# Sixteen Sets of Changes to a Nanobody Against an HNH Endonuclease Motif Protein

The target is an HNH endonuclease signature motif containing protein from Gammaproteobacteria.

Target sequence: MSKPRISLKKPRNRAFNQQQGRCYYCGTLMWAKSPKEVISKLKVTKKQAESLMCTGEHLTAHRDGGDDSYENIVAACLYCNQKRHKRKDDLSPVKYKALVKRRLEKGRWRNW

Starting nanobody, numbered sequentially along the chain: EVQLVESGGGLVQAGGSLRLSCVASGIGYTLYNMAWYRQPPGNERDWVATIIGRSTNYADSVKGRFTVSRDNAKNTLYLQMNSLEPEDTATYYCWDELRRIWGQGTLVTVSS

The two are predicted to dock like this:
Amino acid sequence: MSKPRISLKKPRNRAFNQQQGRCYYCGTLMWAKSPKEVISKLKVTKKQAESLMCTGEHLTAHRDGGDDSYENIVAACLYCNQKRHKRKDDLSPVKYKALVKRRLEKGRWRNW
Amino acid sequence: EVQLVESGGGLVQAGGSLRLSCVASGIGYTLYNMAWYRQPPGNERDWVATIIGRSTNYADSVKGRFTVSRDNAKNTLYLQMNSLEPEDTATYYCWDELRRIWGQGTLVTVSS
């Protein structure tokens, strides 16, 4: 049975505002409407800003019974979201956040 | 309580060099996205350099003369300033973008 895909825009935008525009995992400022939001503030290039786009991220995946509720959706930048979903292990959001923090501390999180 | 403390400022002749340090104090404090700003006498703060991830970016007026770097083992941000000009005279501040805190500033005076 095919169900309509539910937009995460509303819970993502709420999380974005609650997080003061910062990624749940890396803490870096994100943009929601235009990359110009971060280019002037972070002094990054337009290409670098593309990876800072705000996305919705499930704390508990749908496979594990998570839903699309405001309580289960956090805002994460595109880079952290994509890197998490490319992993072969099953790190919890808390453990993944700790991994990202350690990598940031060593300057080894982003390819730029 | 977390603080950023700049040091290394002083009086230097044009053409000279200085290295500024910004030390993060406080247990568990880790440098992520950091920047240097400067405030010339009677003017607003101007952006100088940013280090974010593995990327560094510089204001055009300092490219090739200034280098920003980070030593996370010492929780210290550096600004190496070479070929100083009188126009570089300013109070220099470090900025922690993730925590949104400023250092107290260190005065650099470049004489002709």

Every structure and outcome below is computed rather than measured, so experiments could show something different.

## Y32R/R54N

Problem: Tyr32 sits in CDR1 of the binder and Arg54 in CDR2. What if Tyr32 becomes Arg and Arg54 becomes Asn?

Solution: The variant underperforms the template, our best design so far, in silico, so the template stays. There, Tyr32 packs against target Leu104. Arg54 hydrogen-bonds through its side chain to the backbone of target Asn111, and its own backbone pairs with that of Trp112. The model finds no reliable pose for the variant, so any new contacts are unknown. One plausible factor is the charge that Arg32 brings to greasy Leu104.

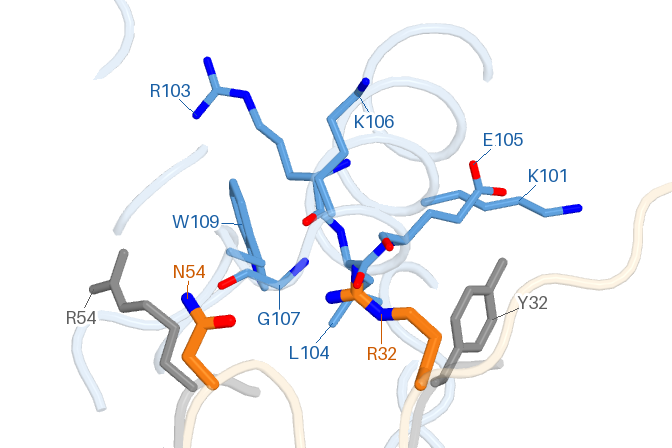
Y32R and R54N laid onto the earlier design's pose, near target Leu104, Glu105 and Trp109, with old side chains gray, new ones orange and target residues blue. Throughout, dashed lines are the polar contacts of just the one model drawn; only those that persist from model to model count as bonds in the text.

## G53S/R100D

Problem: Can Ser replace Gly53 in CDR2 while Asp replaces Arg100 in CDR3?

Solution: Yes, the pair is predicted to be advantageous and becomes the template. Gly53 has almost no contact with the target, whereas Ser53 packs against target Arg110 and Trp112 and hydrogen-bonds to the backbone of Trp112. Arg100 lies near target Arg22, a like charge; Asp100 makes no steady contact, so its benefit may simply be the removal of that repulsion. The two contributions can't be separated.

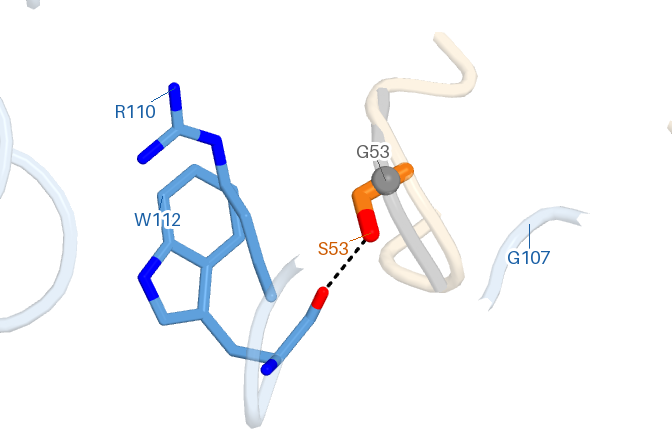
G53S beside target Gly107, Arg110 and Trp112.

## T30I/Y32V

Problem: What do two aliphatic side chains do in CDR1, with Ile for Thr30 and Val for Tyr32?

Solution: They are predicted to be tolerated, with no real gain or loss, and the template is kept. Ile30 still rests on target Glu105, as Thr30 does. Val32 keeps Tyr32's packing against Leu104 and also reaches Glu105. Staying nonpolar probably helps Val32 keep its place.

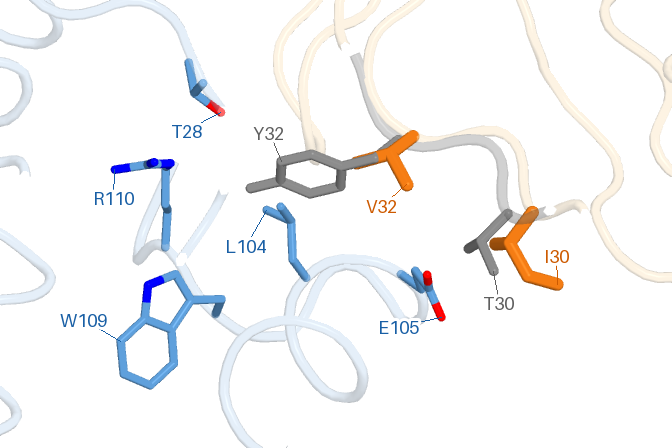
T30I and Y32V near target Thr28, Leu104 and Glu105.

## N57M/L98F

Problem: Asn57 closes the CDR2 region and Leu98 sits in CDR3. Do Met57 and Phe98 serve as well?

Solution: No, together they are predicted to be strongly damaging, and the template stands. In it, Asn57's side chain hydrogen-bonds to the backbone of target Lys43, while Leu98 packs against Gly27 and Thr28. The variant has no trustworthy pose. Met lacks Asn's polar amide, which may matter here, but the pair doesn't show which change does the harm.

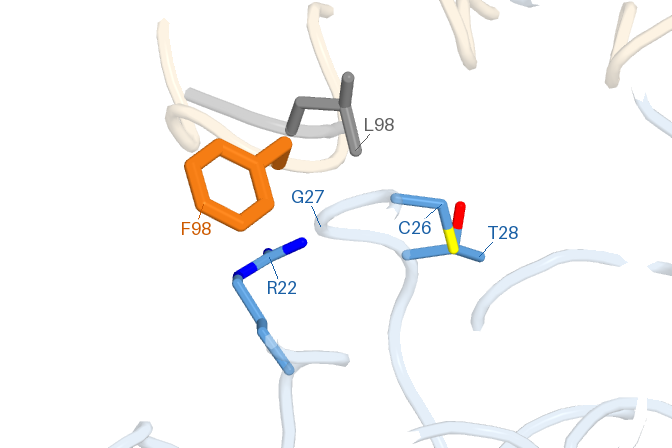
L98F laid onto the earlier design's pose, near target Arg22, Cys26, Gly27 and Thr28.

## T30W

Problem: What does a large aromatic side chain do at position 30 in CDR1, on its own?

Solution: T30W outperforms the template in silico and replaces it. Thr30 touches only target Glu105; Trp30 covers both Leu104 and Glu105, likely because its broad ring offers more surface. Nearby, Tyr32 and Ser53 each gain a side-chain hydrogen bond to the backbone of target Trp109. With one change made, the predicted gain belongs to it.

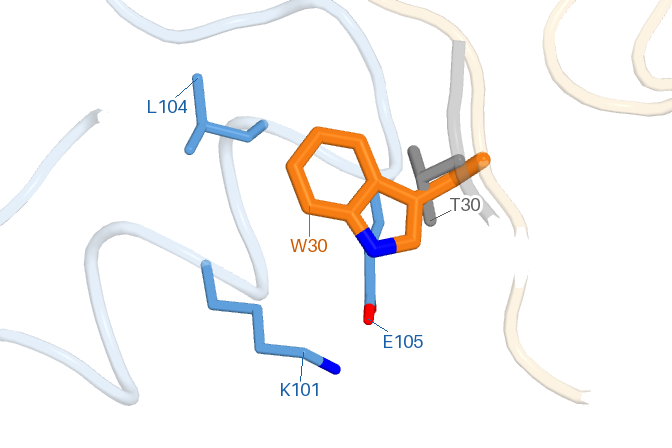
T30W beside target Lys101, Leu104 and Glu105.

## S55G/E97A

Problem: How much do the side chains of Ser55 in CDR2 and Glu97 in CDR3 matter, if they are cut back to Gly and Ala?

Solution: The variant falls far below the template in silico, and is dropped. Ser55 hydrogen-bonds to target Gln48 and packs against Trp112; Gly55 has no steady contact. Glu97 forms a salt bridge with target Arg22, hydrogen-bonds to the backbone of Leu29 and packs against Leu42. Ala97 keeps only the hydrogen bond from its own backbone to Arg22. Losing the charge that pairs with Arg22 is a likely part of the cost.

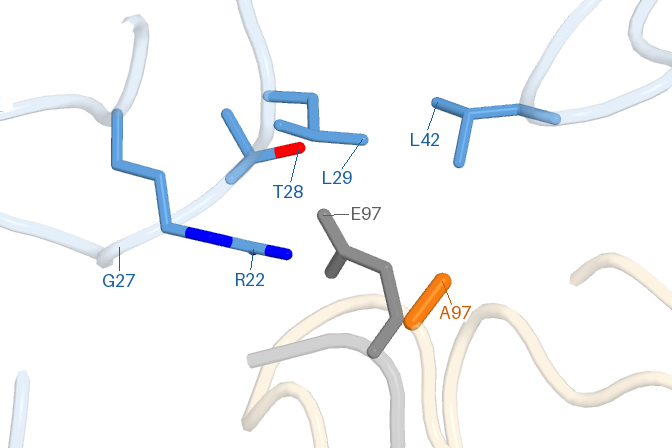
E97A near target Arg22, Leu29 and Leu42.

## Y32T/W95Y

Problem: Can Thr stand in for Tyr32 in CDR1, and Tyr for Trp95 in CDR3?

Solution: This pair is predicted to be severely damaging, so the template is unchanged. Its Tyr32 packs against target Leu104, Gly107 and Trp109 and hydrogen-bonds to the backbone of Trp109, while Trp95 covers Lys41. No dependable pose emerges for the variant. Thr is smaller than Tyr and, unlike the tolerated Val, polar, which may weaken the packing; Tyr95's share is unknown.

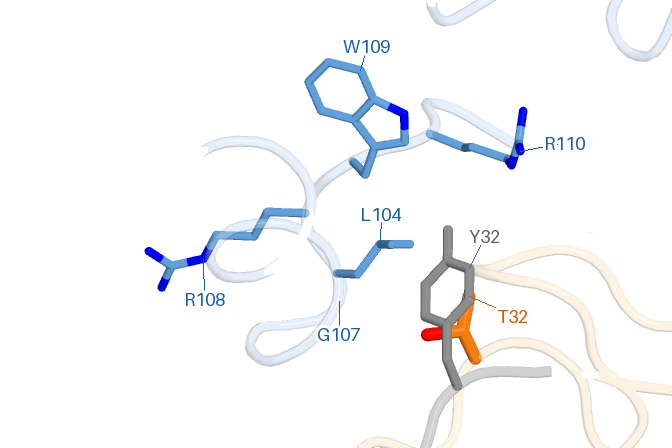
Y32T near target Leu104, Gly107 and Trp109.

## S53D/E97Q

Problem: What if Ser53 gains a negative charge as Asp while Glu97 loses its charge as Gln?

Solution: The variant underperforms by a wide margin in silico, and the template remains. Ser53 hydrogen-bonds to the backbones of target Trp109 and Trp112; Asp53 bonds to the backbone of Arg110 instead. Gln97 still packs against Leu42 and keeps its own backbone's bond to Arg22, but loses the salt bridge and the bond to Leu29. Gln is close to Glu in size, so the missing charge is a reasonable suspect.

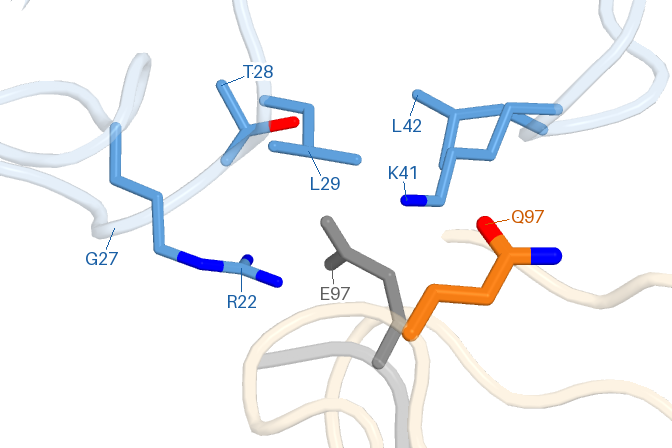
E97Q near target Arg22, Leu29 and Leu42.

## S53T/E97D

Problem: Are gentler swaps acceptable, with Thr for Ser53 and Asp for Glu97?

Solution: No, they too are predicted to be highly damaging, and the template holds. Thr53 touches only target Gly107, losing Ser53's hydrogen bonds. Asp97 keeps the salt bridge with Arg22 but loses the bond to Leu29's backbone and the packing against Leu42, perhaps because its side chain is shorter. Charge alone doesn't appear to be enough at 97, though Thr53 may share the blame.

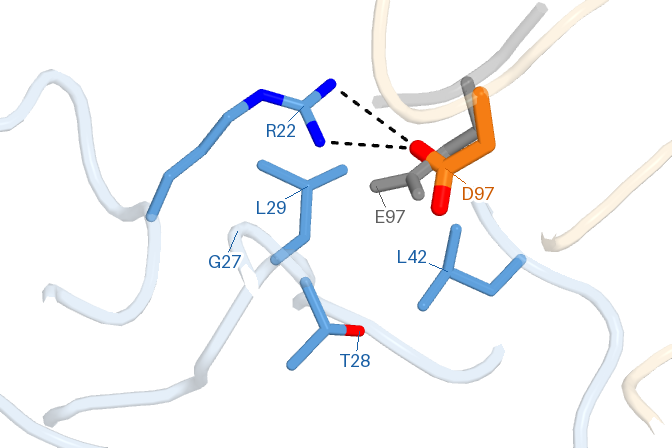
E97D near target Arg22, Leu29 and Leu42.

## S53H/S55R

Problem: Can two larger CDR2 side chains, His53 and Arg55, replace a pair of serines?

Solution: In silico the variant lands far behind the template, which is retained. Ser53 bonds to the backbones of target Trp109 and Trp112, and Ser55 bonds to Gln48. With the larger residues, the model gives no pose worth reading. Arg55 adds positive charge facing a strongly basic target, which may contribute.

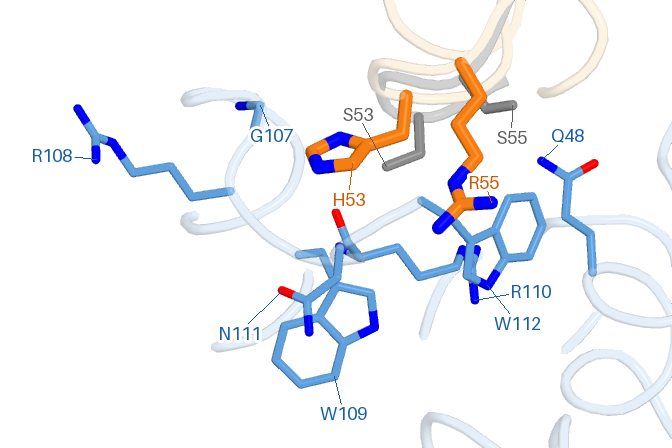
S53H and S55R near target Gln48, Arg110 and Trp112.

## N33Y/S53D

Problem: What follows when Asn33 in CDR1 becomes Tyr and Ser53 in CDR2 becomes Asp?

Solution: A large predicted loss, so the template carries on. Its Asn33 hydrogen-bonds to target Thr28, and Ser53 makes its bonds to the Trp109 and Trp112 backbones. The variant's pose is too uncertain to interpret. Tyr is much bulkier than Asn and may not fit, but Asp53 could equally be responsible.

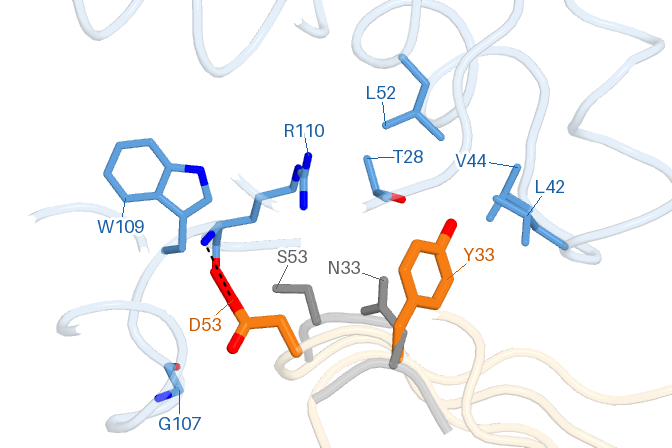
N33Y and S53D near target Thr28, Trp109 and Arg110.

## W30T/R54G

Problem: What if Trp30 returns to Thr while Arg54 in CDR2 is reduced to Gly?

Solution: The variant is predicted to be damaging, plainly though not drastically, and the template stays. Thr30 keeps contact with target Glu105 but gives up Leu104. Arg54's side-chain bond to the backbone of Arg110 and its backbone pairing with Trp112 both disappear with Gly54. The smaller surface of Thr30 fits the earlier gain from Trp30, but Gly54 may also contribute.

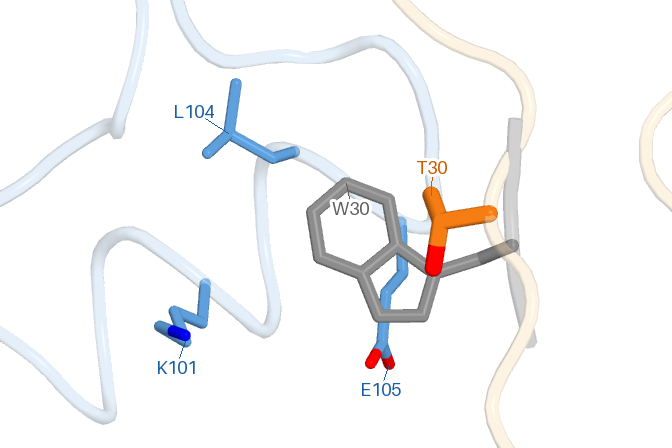
W30T beside target Lys101, Leu104 and Glu105.

## S53T/E97M

Problem: Does a long, uncharged Met work at position 97, with Thr at 53?

Solution: It doesn't; the pair is predicted to be very damaging, and the template is kept. The template's Glu97 joins a salt bridge to target Arg22 with packing against Leu42. The variant yields no reliable pose. Met is nonpolar and cannot pair with Arg22's charge, a likely handicap, while Thr53 adds its own uncertainty.

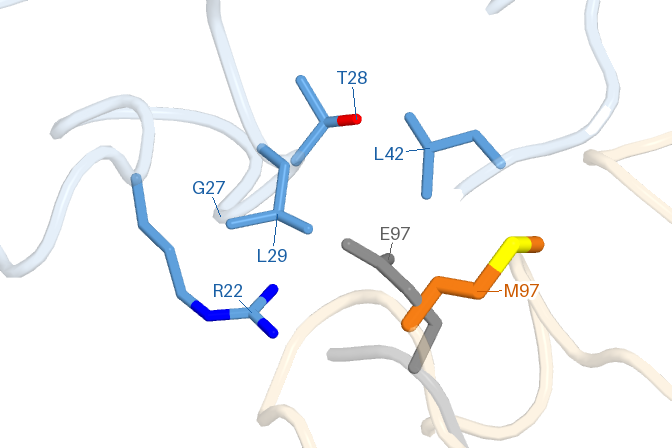
E97M near target Arg22, Leu29 and Leu42.

## I52L/S55A

Problem: Can CDR2 take Leu for Ile52 and Ala for Ser55?

Solution: Yes, this variant outperforms the template in silico and takes its place. Leu52 keeps Ile52's packing against target Val44 and Trp112. Ala55 loses the bond to Gln48 and makes only faint contact, yet Arg54 now packs against Asn111 and Trp112. Asn33's bond to Thr28 also vanishes. With gains and losses mixed, the contacts don't clearly explain the improvement.

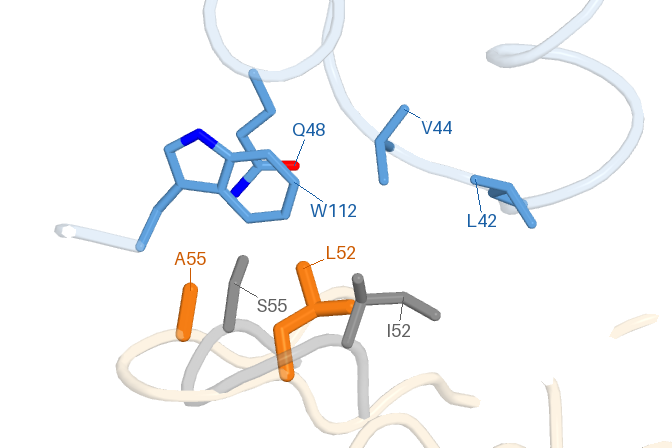
I52L and S55A near target Val44, Gln48 and Trp112.

## Y32K/R54Q

Problem: What if Tyr32 becomes Lys and Arg54 becomes Gln?

Solution: The variant is predicted to be profoundly damaging, leaving the template in place. Tyr32 packs against target Leu104, and Arg54 bonds to the backbone of Arg110 while packing against Asn111 and Trp112. No confident structure replaces these contacts. As with Arg32, a charged side chain against Leu104 is a plausible problem, but Gln54 may matter too.

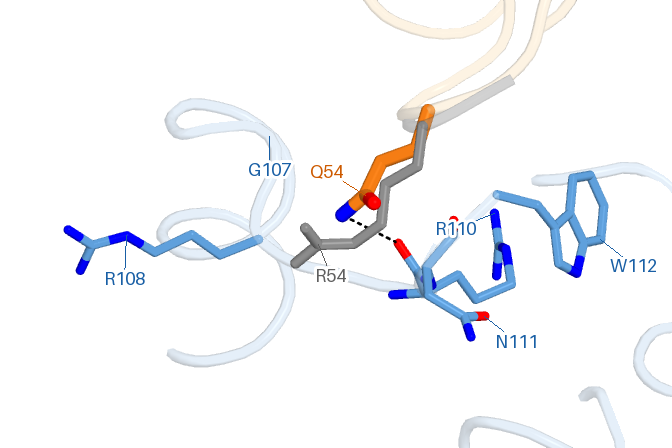
R54Q near target Arg110, Asn111 and Trp112.

## A55L/L98Y

Problem: Can larger side chains, Leu55 in CDR2 and Tyr98 in CDR3, do more than Ala and Leu?

Solution: They are predicted to be advantageous, and the variant becomes the template. Leu55 packs firmly against target Gln48 and Trp112, and Tyr98 reaches Arg22 as well as Gly27. Tyr32 gains a hydrogen bond to the backbone of Cys26. Some CDR2 contacts are lost, including Leu52's with Val44. The added contact surface probably outweighs them, though the two changes aren't tested apart.

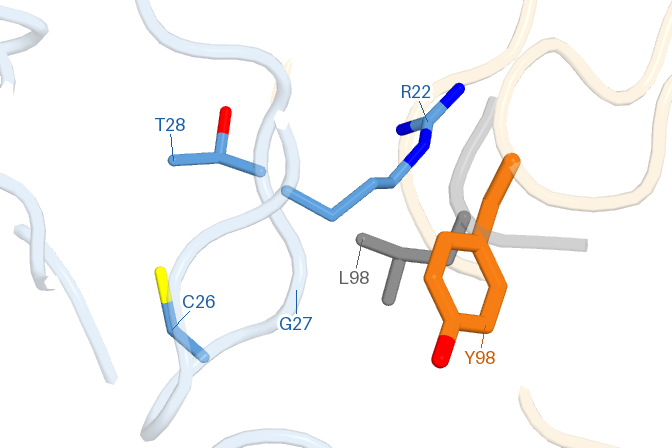
L98Y near target Arg22, Cys26, Gly27 and Thr28.

## The final design

That last variant is the overall best, predicted to be far better than the start. It carries T30W, I52L, G53S, S55L, L98Y and R100D.

Final nanobody: EVQLVESGGGLVQAGGSLRLSCVASGIGYWLYNMAWYRQPPGNERDWVATILSRLTNYADSVKGRFTVSRDNAKNTLYLQMNSLEPEDTATYYCWDEYRDIWGQGTLVTVSS

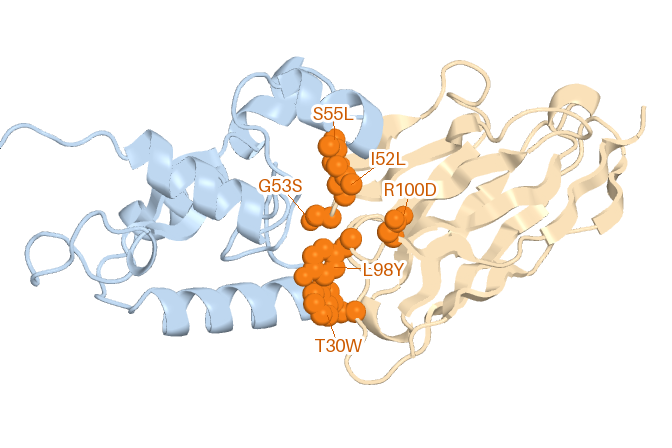
The whole final complex, with the target pale blue, the binder pale orange and the side chains that differ from the start shown as orange spheres.

## What this target wants from a binder

The predictions favor a broad aromatic at binder position 30, where Trp covers target Leu104 and Glu105; this is the one gain isolated to a single change. At 32 they favor Tyr. Val is tolerated in an early template, while Arg, Lys and Thr appear only in losing pairs, so charged or small polar side chains look risky there.

In CDR2, small, polar Ser53 suits the backbone around target Trp109 and Arg110; Asp, Thr and His all occur in losing pairs. Position 55 favors nonpolar Leu against Gln48 and Trp112, with Gly and Arg best avoided. Leu52 also packs against Trp112, and Asn57 bonds to Lys43's backbone and to Gln48. Keeping Arg54 is prudent, since Asn, Gly and Gln all come with losses, although it has no listed contact in the final design.

In CDR3, Glu97 looks central: it pairs with Arg22 and packs against Leu42. Ala, Gln, Asp and Met all accompany large losses, though always beside a second change. Tyr98 adds aromatic contact with Arg22 and Gly27, and Trp95 covers Lys41. Positive charge near Arg22 is best avoided, as the exchange of Arg100 for Asp suggests.